The binding site on the target, an MqsA family antitoxin of a type II toxin-antitoxin system, posed a mixed chemical problem. Acidic side chains and strand backbone, which need polar partners when buried, lay close to nonpolar surface. The binder was a nanobody, numbered here sequentially along its chain, as is the target. All structures and outcomes were computed and remain experimentally unverified.

Target: MKCVICKNGETKPGRATVTLERQETTLVIKNVPAEVCANCGEEYVDEKAASRLLKTAEEVAQRGVQVDVRSYEAA

Starting binder: EVQLVESGGGLVQAGGSLRLSCAASGRPIIYYAMGWFRQAPGKERTFVARIRAGDGIIYYADSVKGRFTISRDNAKNTVYLQMNSLKPEDTAIYYCAASDTRLGHDYKYYWGQGTQVTVSS

Structure prediction before any mutation:
């Protein structure tokens, strides 16, 4: 797809490290599937994966964890 | 939550150099992709340089490759843009940016207030 940030590049399949913050909680998820702009490196995660990450961040925050680092899993 | 303050802008002759700094507070920059954008008068904000979170891969706009260098100092929570061989076309307000990865339609960019760079011919 055309990158909406730099407006000059096209995205290619790649991986991203996603950091989500909720109050005192920081969740870092490595190796998330993403489209990555070949020009500026902007990372786009689709809605299905995004929904999973956002649900995980809420669950981790509710448990009171301060920092959680993990790899992306399809399950 | 991350707050960004740029500094180091100014007036410089063509062919000269400037080093911009972006001091971050609130959160460690290691969690963000960090970058620089610029906006010339009457133009849209455009990409200059970016360091990805995680793997640290660096990207440059074609117009600045070989002249500009982005770097970061995690201990000082600061990102730099070394600008060499400056041209009048580099005149713009330069913005430091920190970004979360875009999650579907949800995306968050944190911007500084900008620092003016003026290159006289």
């Amino acid at each position: 797809m055309k990158c909406v940030i730099c407006k000059n590049g096209e995205t290619k399949p790649g991986r991203a490290t996603v950091t989500l913050e909720r109050q005192e909680t920081t969740l870092v998820i490595k190796n998330v599937p993403a489209e990555v702009c070949a020009n500026c490196g902007e990372e786009y995660v689709d809605e299905k994966a995004a929904s999973r990450l956002l649900k995980t961040a809420e669950e981790v925050a509710q448990r009171g964890v301060q920092v959680d680092v993990r790899s992306y899993e399809a399950a | 939550e991350v707050q960004l303050v740029e500094s180091g802008g100014g007036l410089v002759q063509a062919g000269g150099s400037l080093r911009l700094s972006c001091a971050a507070s609130g959160r460690p920059i290691i969690y963000y992709a960090m970058g620089w954008f610029r906006q010339a008068p009457g133009k849209e904000r455009t990409f200059v340089a970016r360091i990805r979170a995680g793997d640290g891969i660096i990207y440059y706009a074609d117009s600045v490759k070989g002249r500009f260098t982005i770097s970061r100092d995690n201990a000082k929570n600061t990102v730099y843009l070394q600008m060499n061989s400056l041209k009048p076309e580099d005149t713009a307000i330069y913005y430091c940016a920190a970004s979360d990865t875009r999650l579907g339609h949800d995306y968050k960019y944190y911007w500084g207030q900008g620092t003016q760079v003026t290159v006289s011919s």

Each variant was made from, and compared with, the best design up to that point, called the template.

## Variant 1: Y31N + T101P

Y31N + T101P gave a binder predicted to be tighter than the starting design. In CDR1, N31 still touched target T19 but lost the backbone hydrogen bond there and the contact with V28. In CDR3, P101 stayed against target V18 and E43 without the threonine's hydrogen bonds to T17 and E43. These losses do not explain the gain, although proline may have stiffened the loop favorably. Both substitutions entered the template.

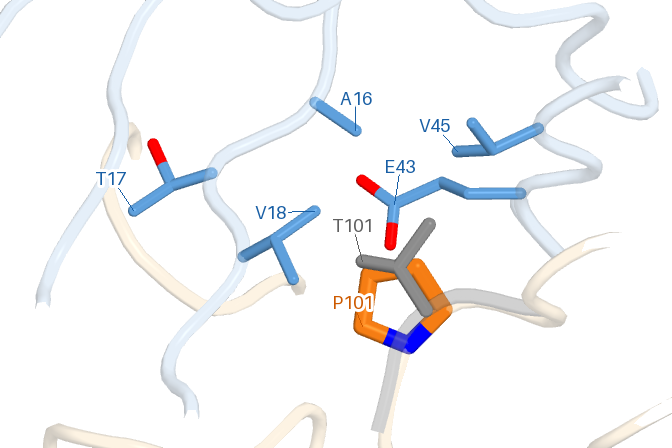
T101P beside target T17, V18 and E43, with the old side chain gray, the new one orange and target residues blue. Throughout, dashed lines are the polar contacts of just the one model drawn; the discussion ignores those that don't recur across predictions.

## Variant 2: Y109L

With Y109L, the binder was predicted to bind less well. The CDR3 tyrosine had rested against target I5 and E42 and hydrogen-bonded to E42. Leucine, shorter and without a hydroxyl, only grazed I5. The lost contacts probably mattered in this template, which was retained.

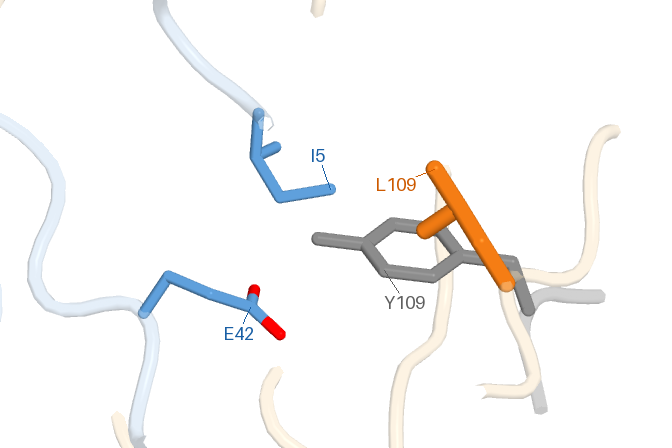
Y109L with target I5 and E42.

## Variant 3: R27G + S99D + G104P

Applying R27G + S99D + G104P lowered predicted binding sharply, and the binder could not be placed reliably. Glycine could not form R27's salt bridge to target E21, and aspartate brought negative charge near target E42. Proline lacks an amide hydrogen and may have disrupted G104's backbone pairing with target V45. Any of these could have contributed, and none was kept.

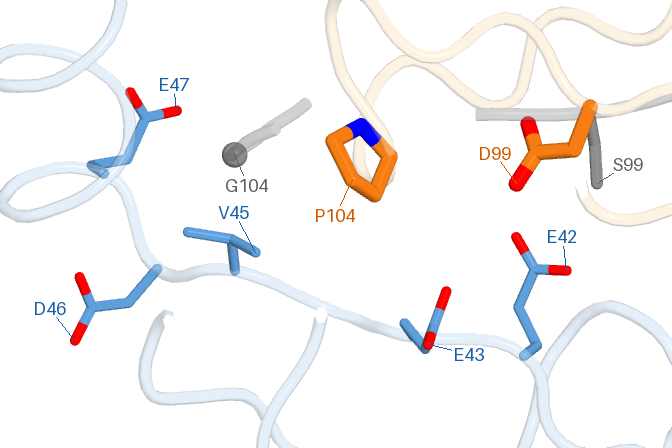
G104P and S99D, laid onto the template's pose, near target E42 and V45.

## Variant 4: R27N + Y59Q + L103F

The binder was changed by R27N + Y59Q + L103F, and a severe predicted impairment followed, with no dependable binding geometry. The substitutions removed the charge facing target E21 and the CDR2 ring covering target A38 through G41, and enlarged the side chain against target V18 and V45. Their effects could not be separated.

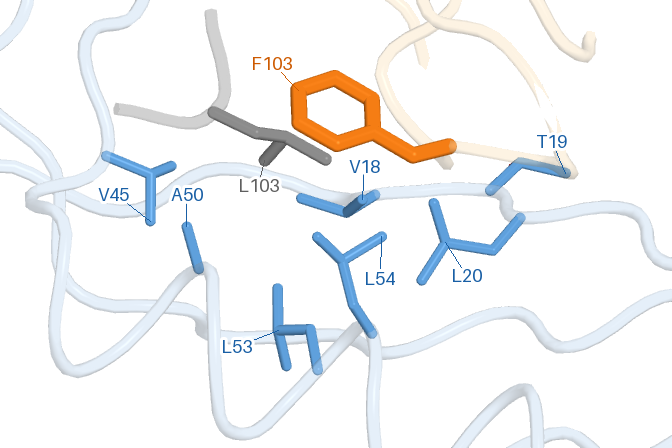
L103F, laid onto the template's pose, among target V18, L20, V45 and L54.

## Variant 5: R52K

R52K was tried, and modelled binding dropped. Lysine preserved this CDR2 position's salt bridge to target E43 but not the hydrogen bond to the backbone of target R15. Elsewhere, binder R50 lost packing against target E42, while binder H105 gained contact with target E47. Conserving the charge was not enough, and the template was unchanged.

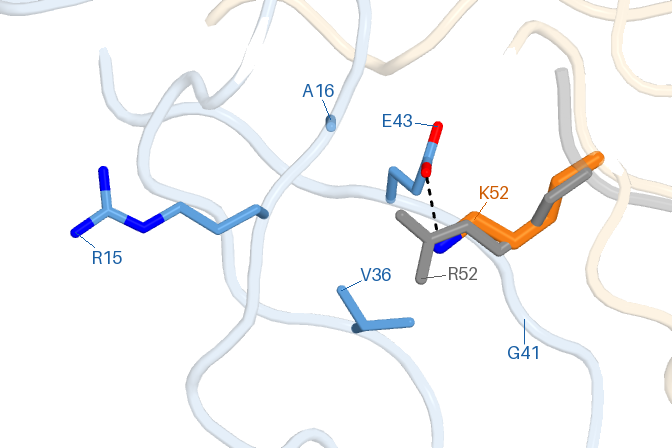
R52K with target R15 and E43.

## Variant 6: R52Y

For the R52Y variant, predicted binding strength shrank greatly, and the model settled on no credible complex. Tyrosine could not reproduce the salt bridge to target E43, and its broad, rigid ring may have fitted poorly where a flexible chain had lain. R52 was retained.

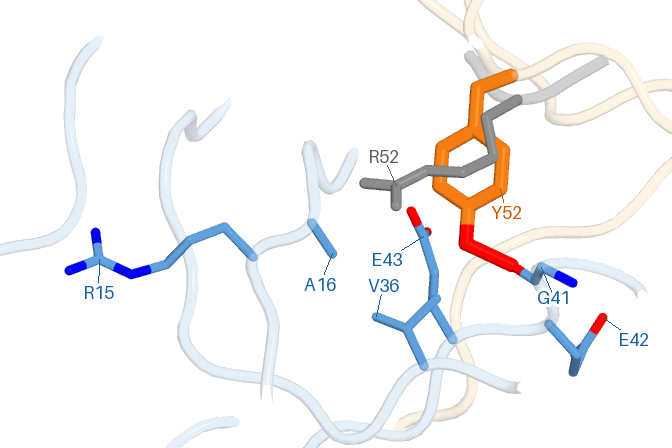
R52Y near target R15, V36 and E43.

## Variant 7: R52P

R52P produced a looser predicted binder than the template. Proline made no persistent contact with the target, giving up the links to R15 and E43, and may also have strained the CDR2 backbone. Binder R50 gained a hydrogen bond to the backbone of target G41, but the variant was not carried forward.

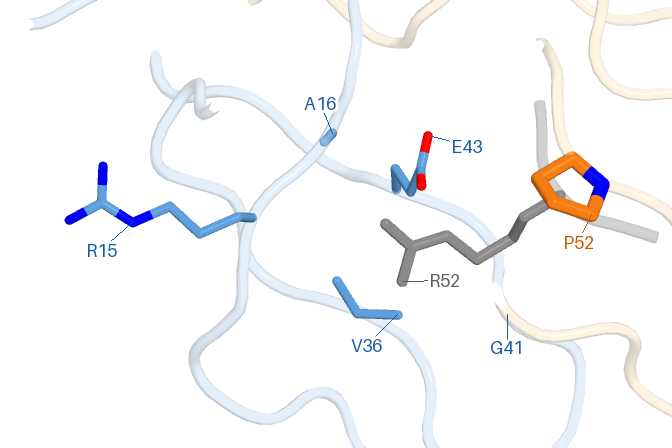
R52P with target R15, G41 and E43.

## Variant 8: G54I + D100K + P101T

With G54I + D100K + P101T, the binder was expected to bind about equally well. I54 settled against target T17, and K100 formed a salt bridge with target E21, replacing an aspartate that had only brushed the target. T101 recovered its hydrogen bond to target E43. Binder R27 and Y59 lost some packing, so gains and losses may have cancelled. The template stood.

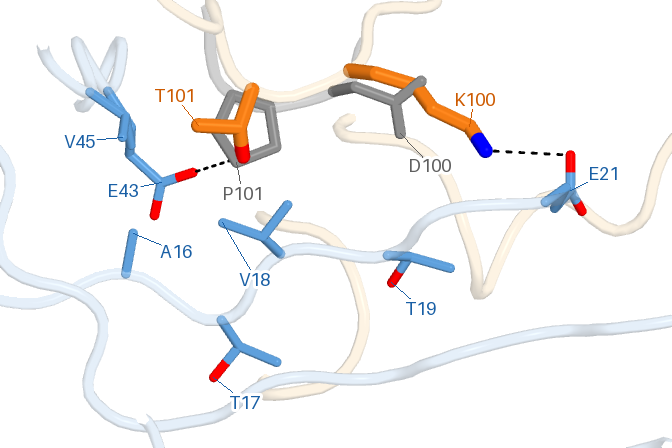
P101T and D100K with target V18, E21 and E43.

## Variant 9: P101T + L103I

When P101T + L103I was applied, predicted binding went down. T101 again hydrogen-bonded to target E43. I103 kept target V18 and reached L20 and A50, but lost V45. Isoleucine branches closer to the backbone and may have suited this nonpolar patch less well, although the reversal at position 101 could also have contributed. Neither was kept.

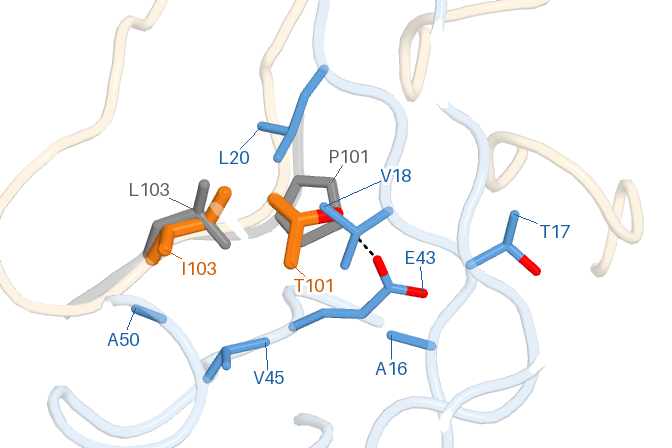
P101T and L103I with target V18, L20, E43, V45 and A50.

## Variant 10: R50I + L103N

Changing the binder by R50I + L103N brought a large predicted impairment and left its placement uncertain. Isoleucine could not maintain the CDR2 salt bridge to target E42, while asparagine put a polar amide where leucine had met target V18 and V45. Both were plausible chemical mismatches, and both were discarded.

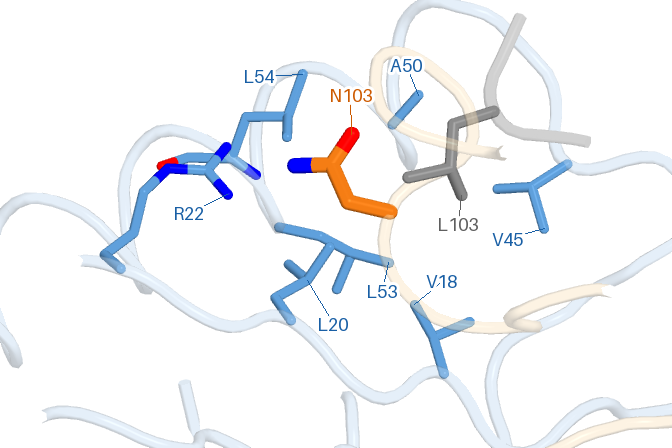
L103N, laid onto the template's pose, near target V18, V45 and L54.

## Variant 11: Y59H + D100N + P101R

Y59H + D100N + P101R was tried, and binding fell steeply in the model, which found no trustworthy arrangement. Histidine offered a smaller ring to target A38 through G41, and arginine may have crowded the compact site against target V18 and E43. D100 had made little contact, but its substitution could not be excluded as a cause.

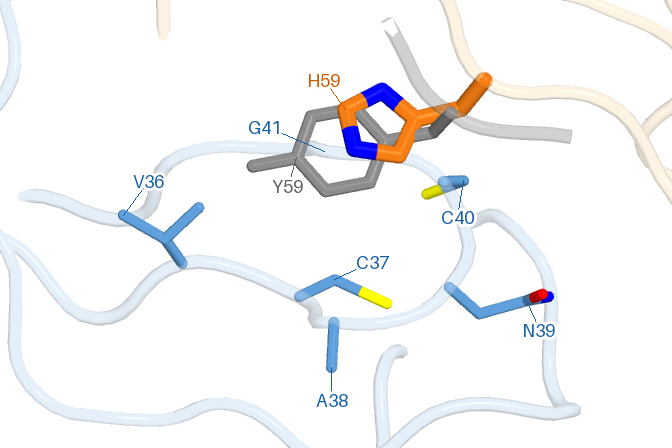
Y59H beside target A38, N39, C40 and G41.

## Variant 12: R52S + K108E

For R52S + K108E, computed binding strength diminished. S52 only skimmed target G41 and E43, and binder Y59 lost contact with target A38 and N39, suggesting a shift around CDR2. Position 108 stayed clear of the target with either side chain, although the added negative charge could have been unfavorable near an acidic site. The template was retained.

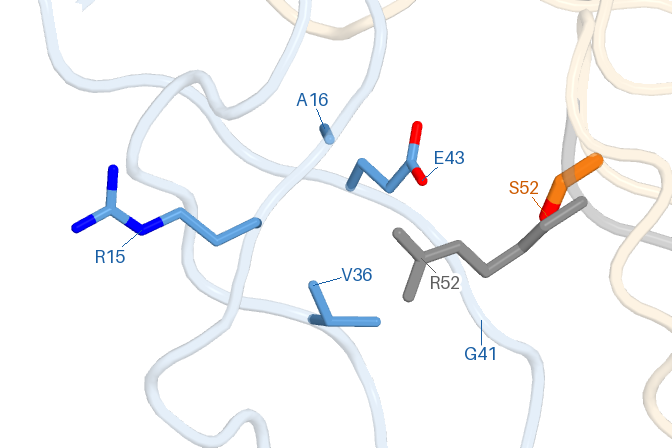
R52S with target R15, G41 and E43.

## Variant 13: R27L + N31Y + Y109F

R27L + N31Y + Y109F yielded a weaker predicted binder than the template. Y31 regained its original contacts with target T19 and V28. However, L27 lost the salt bridge to target E21, and F109 kept target I5 but lost E42. Giving up polar links to these glutamates may have outweighed the recovered contacts, and the set was dropped.

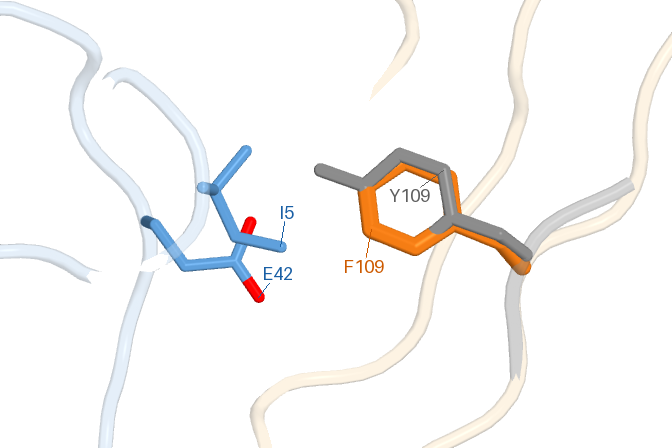
Y109F with target I5 and E42.

## Variant 14: R102I

With R102I, the binder was predicted to bind worse. R102 had lain against target E42 and Y44 while its backbone paired with E43 and V45. Isoleucine instead contacted target V18 and L20, and that pairing disappeared. The branched side chain apparently rearranged this part of CDR3, and it was not adopted.

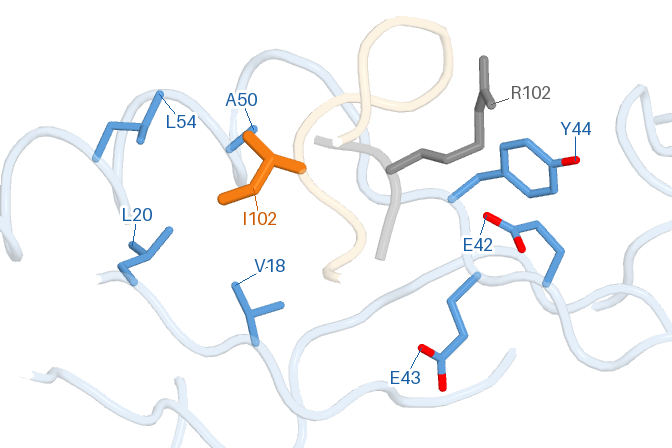
R102I among target V18, L20, E42 and Y44.

## Variant 15: D100K + R102F + Y109L

Applying D100K + R102F + Y109L raised predicted binding. K100 formed a salt bridge with target E21 and a hydrogen bond to the backbone of T19. Unlike isoleucine, F102 preserved the backbone pairing with target E43 and V45 and the contacts with E42 and Y44, while extending to V4 and I5.

L109 made no lasting contact. Y109L had been unfavorable alone, so F102 may have compensated by covering target I5, although no substitution could be credited individually. All three entered the template.

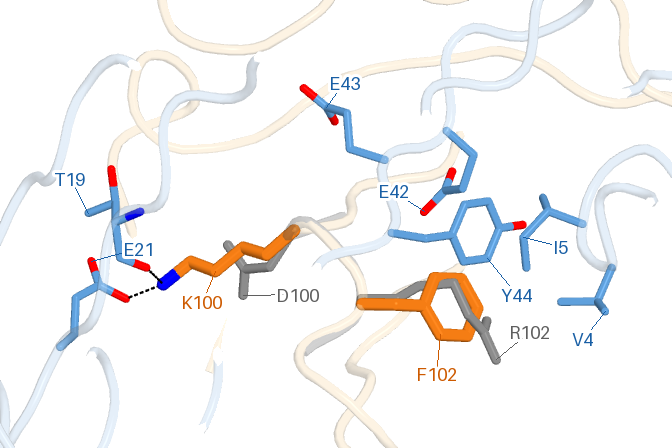
R102F and D100K with target V4, I5, T19, E21 and Y44.

## Variant 16: R52G

The binder was changed by R52G, and a predicted enhancement followed. Glycine gave up the links to target R15 and E43, and CDR1 lost several contacts. CDR3 gained some: S99 hydrogen-bonded to target E42, P101 reached target A16, and Y107 met target V4.

Removing the side chain may have let CDR3 seat better. The other substitutions at position 52 had been made in an earlier template, so the benefit could reflect glycine itself, the altered CDR3, or both. R52G was carried forward.

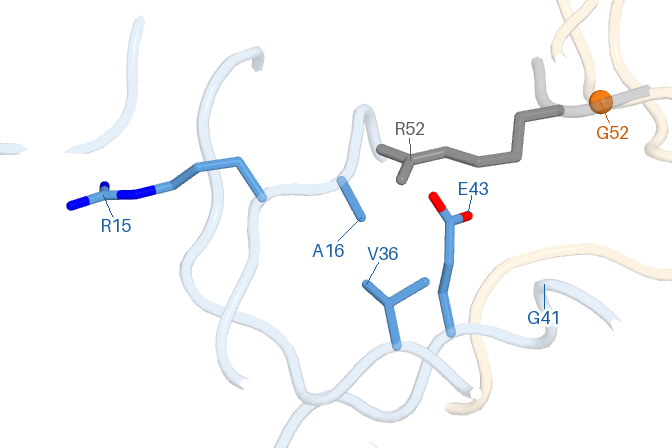
R52G near target R15, A16 and E43.

## Variant 17: F102Y + Y107W + L109V

F102Y + Y107W + L109V was tried, and modelled binding dropped sharply. Y102 kept its backbone pairing and target Y44 but lost I5 and E42. W107 exchanged target Y44 for I5, while V109 scarcely reached I5, against which L109 had by then settled. Binder G104 also lost its backbone hydrogen bond to target V45. The altered side chains probably displaced CDR3 together, and none was kept.

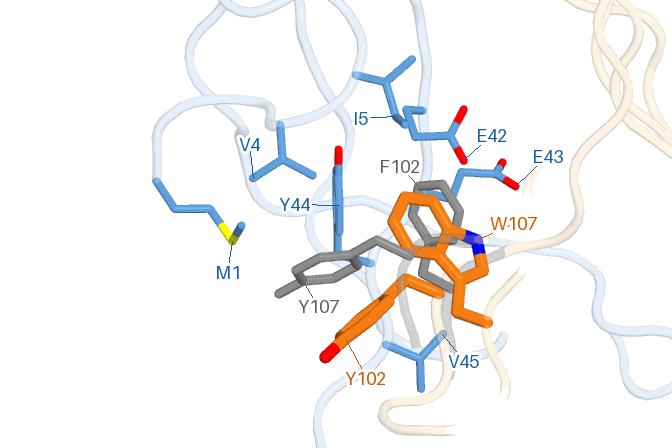
F102Y and Y107W with target V4, I5, E42 and Y44.

## Resulting design and site preferences

Variant 16 was the best design, with a confidently modelled interface and far better predicted binding than the starting nanobody. It carried Y31N + R52G + D100K + T101P + R102F + Y109L.

Final binder: EVQLVESGGGLVQAGGSLRLSCAASGRPIINYAMGWFRQAPGKERTFVARIGAGDGIIYYADSVKGRFTISRDNAKNTVYLQMNSLKPEDTAIYYCAASKPFLGHDYKLYWGQGTQVTVSS

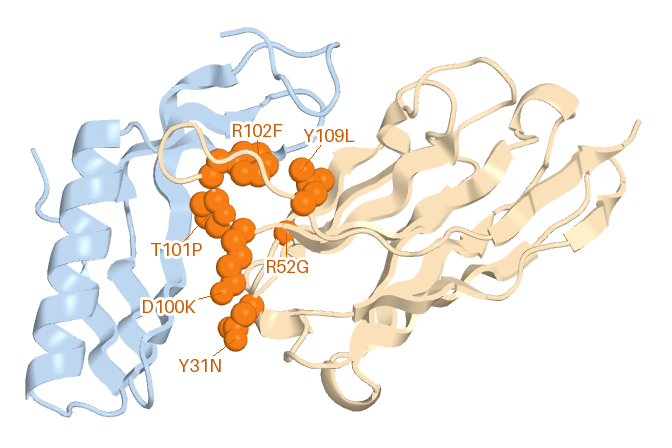
The final complex, with the target pale blue, the binder pale orange and side chains differing from the start as orange spheres.

The predictions favored a CDR3 whose backbone at positions 102 and 104 paired with target E43 and V45. Around this pairing, they favored compact P101 against target A16 and V18, aromatic F102 against I5 and Y44, and L103 against V18, V45, A50 and L54. Binder Y107, L109 and framework F37 covered target V4 or I5, while binder Y59 and framework F47 covered the loop around target C40.

Charge was paired selectively: binder R27 with target E21, binder R50 with target E42, and binder E44 with target K7. Position 52 did best as glycine in the later template, and K100's salt bridge was not evident in the final model, so more salt bridges did not necessarily mean better predicted binding.

The predictions argued against isoleucine at binder position 102, against lysine, tyrosine or proline at 52, and against shortening Y109 in isolation. Replacing R27, R50, Y59, L103 or G104 was also disfavored, though only in combination with other substitutions.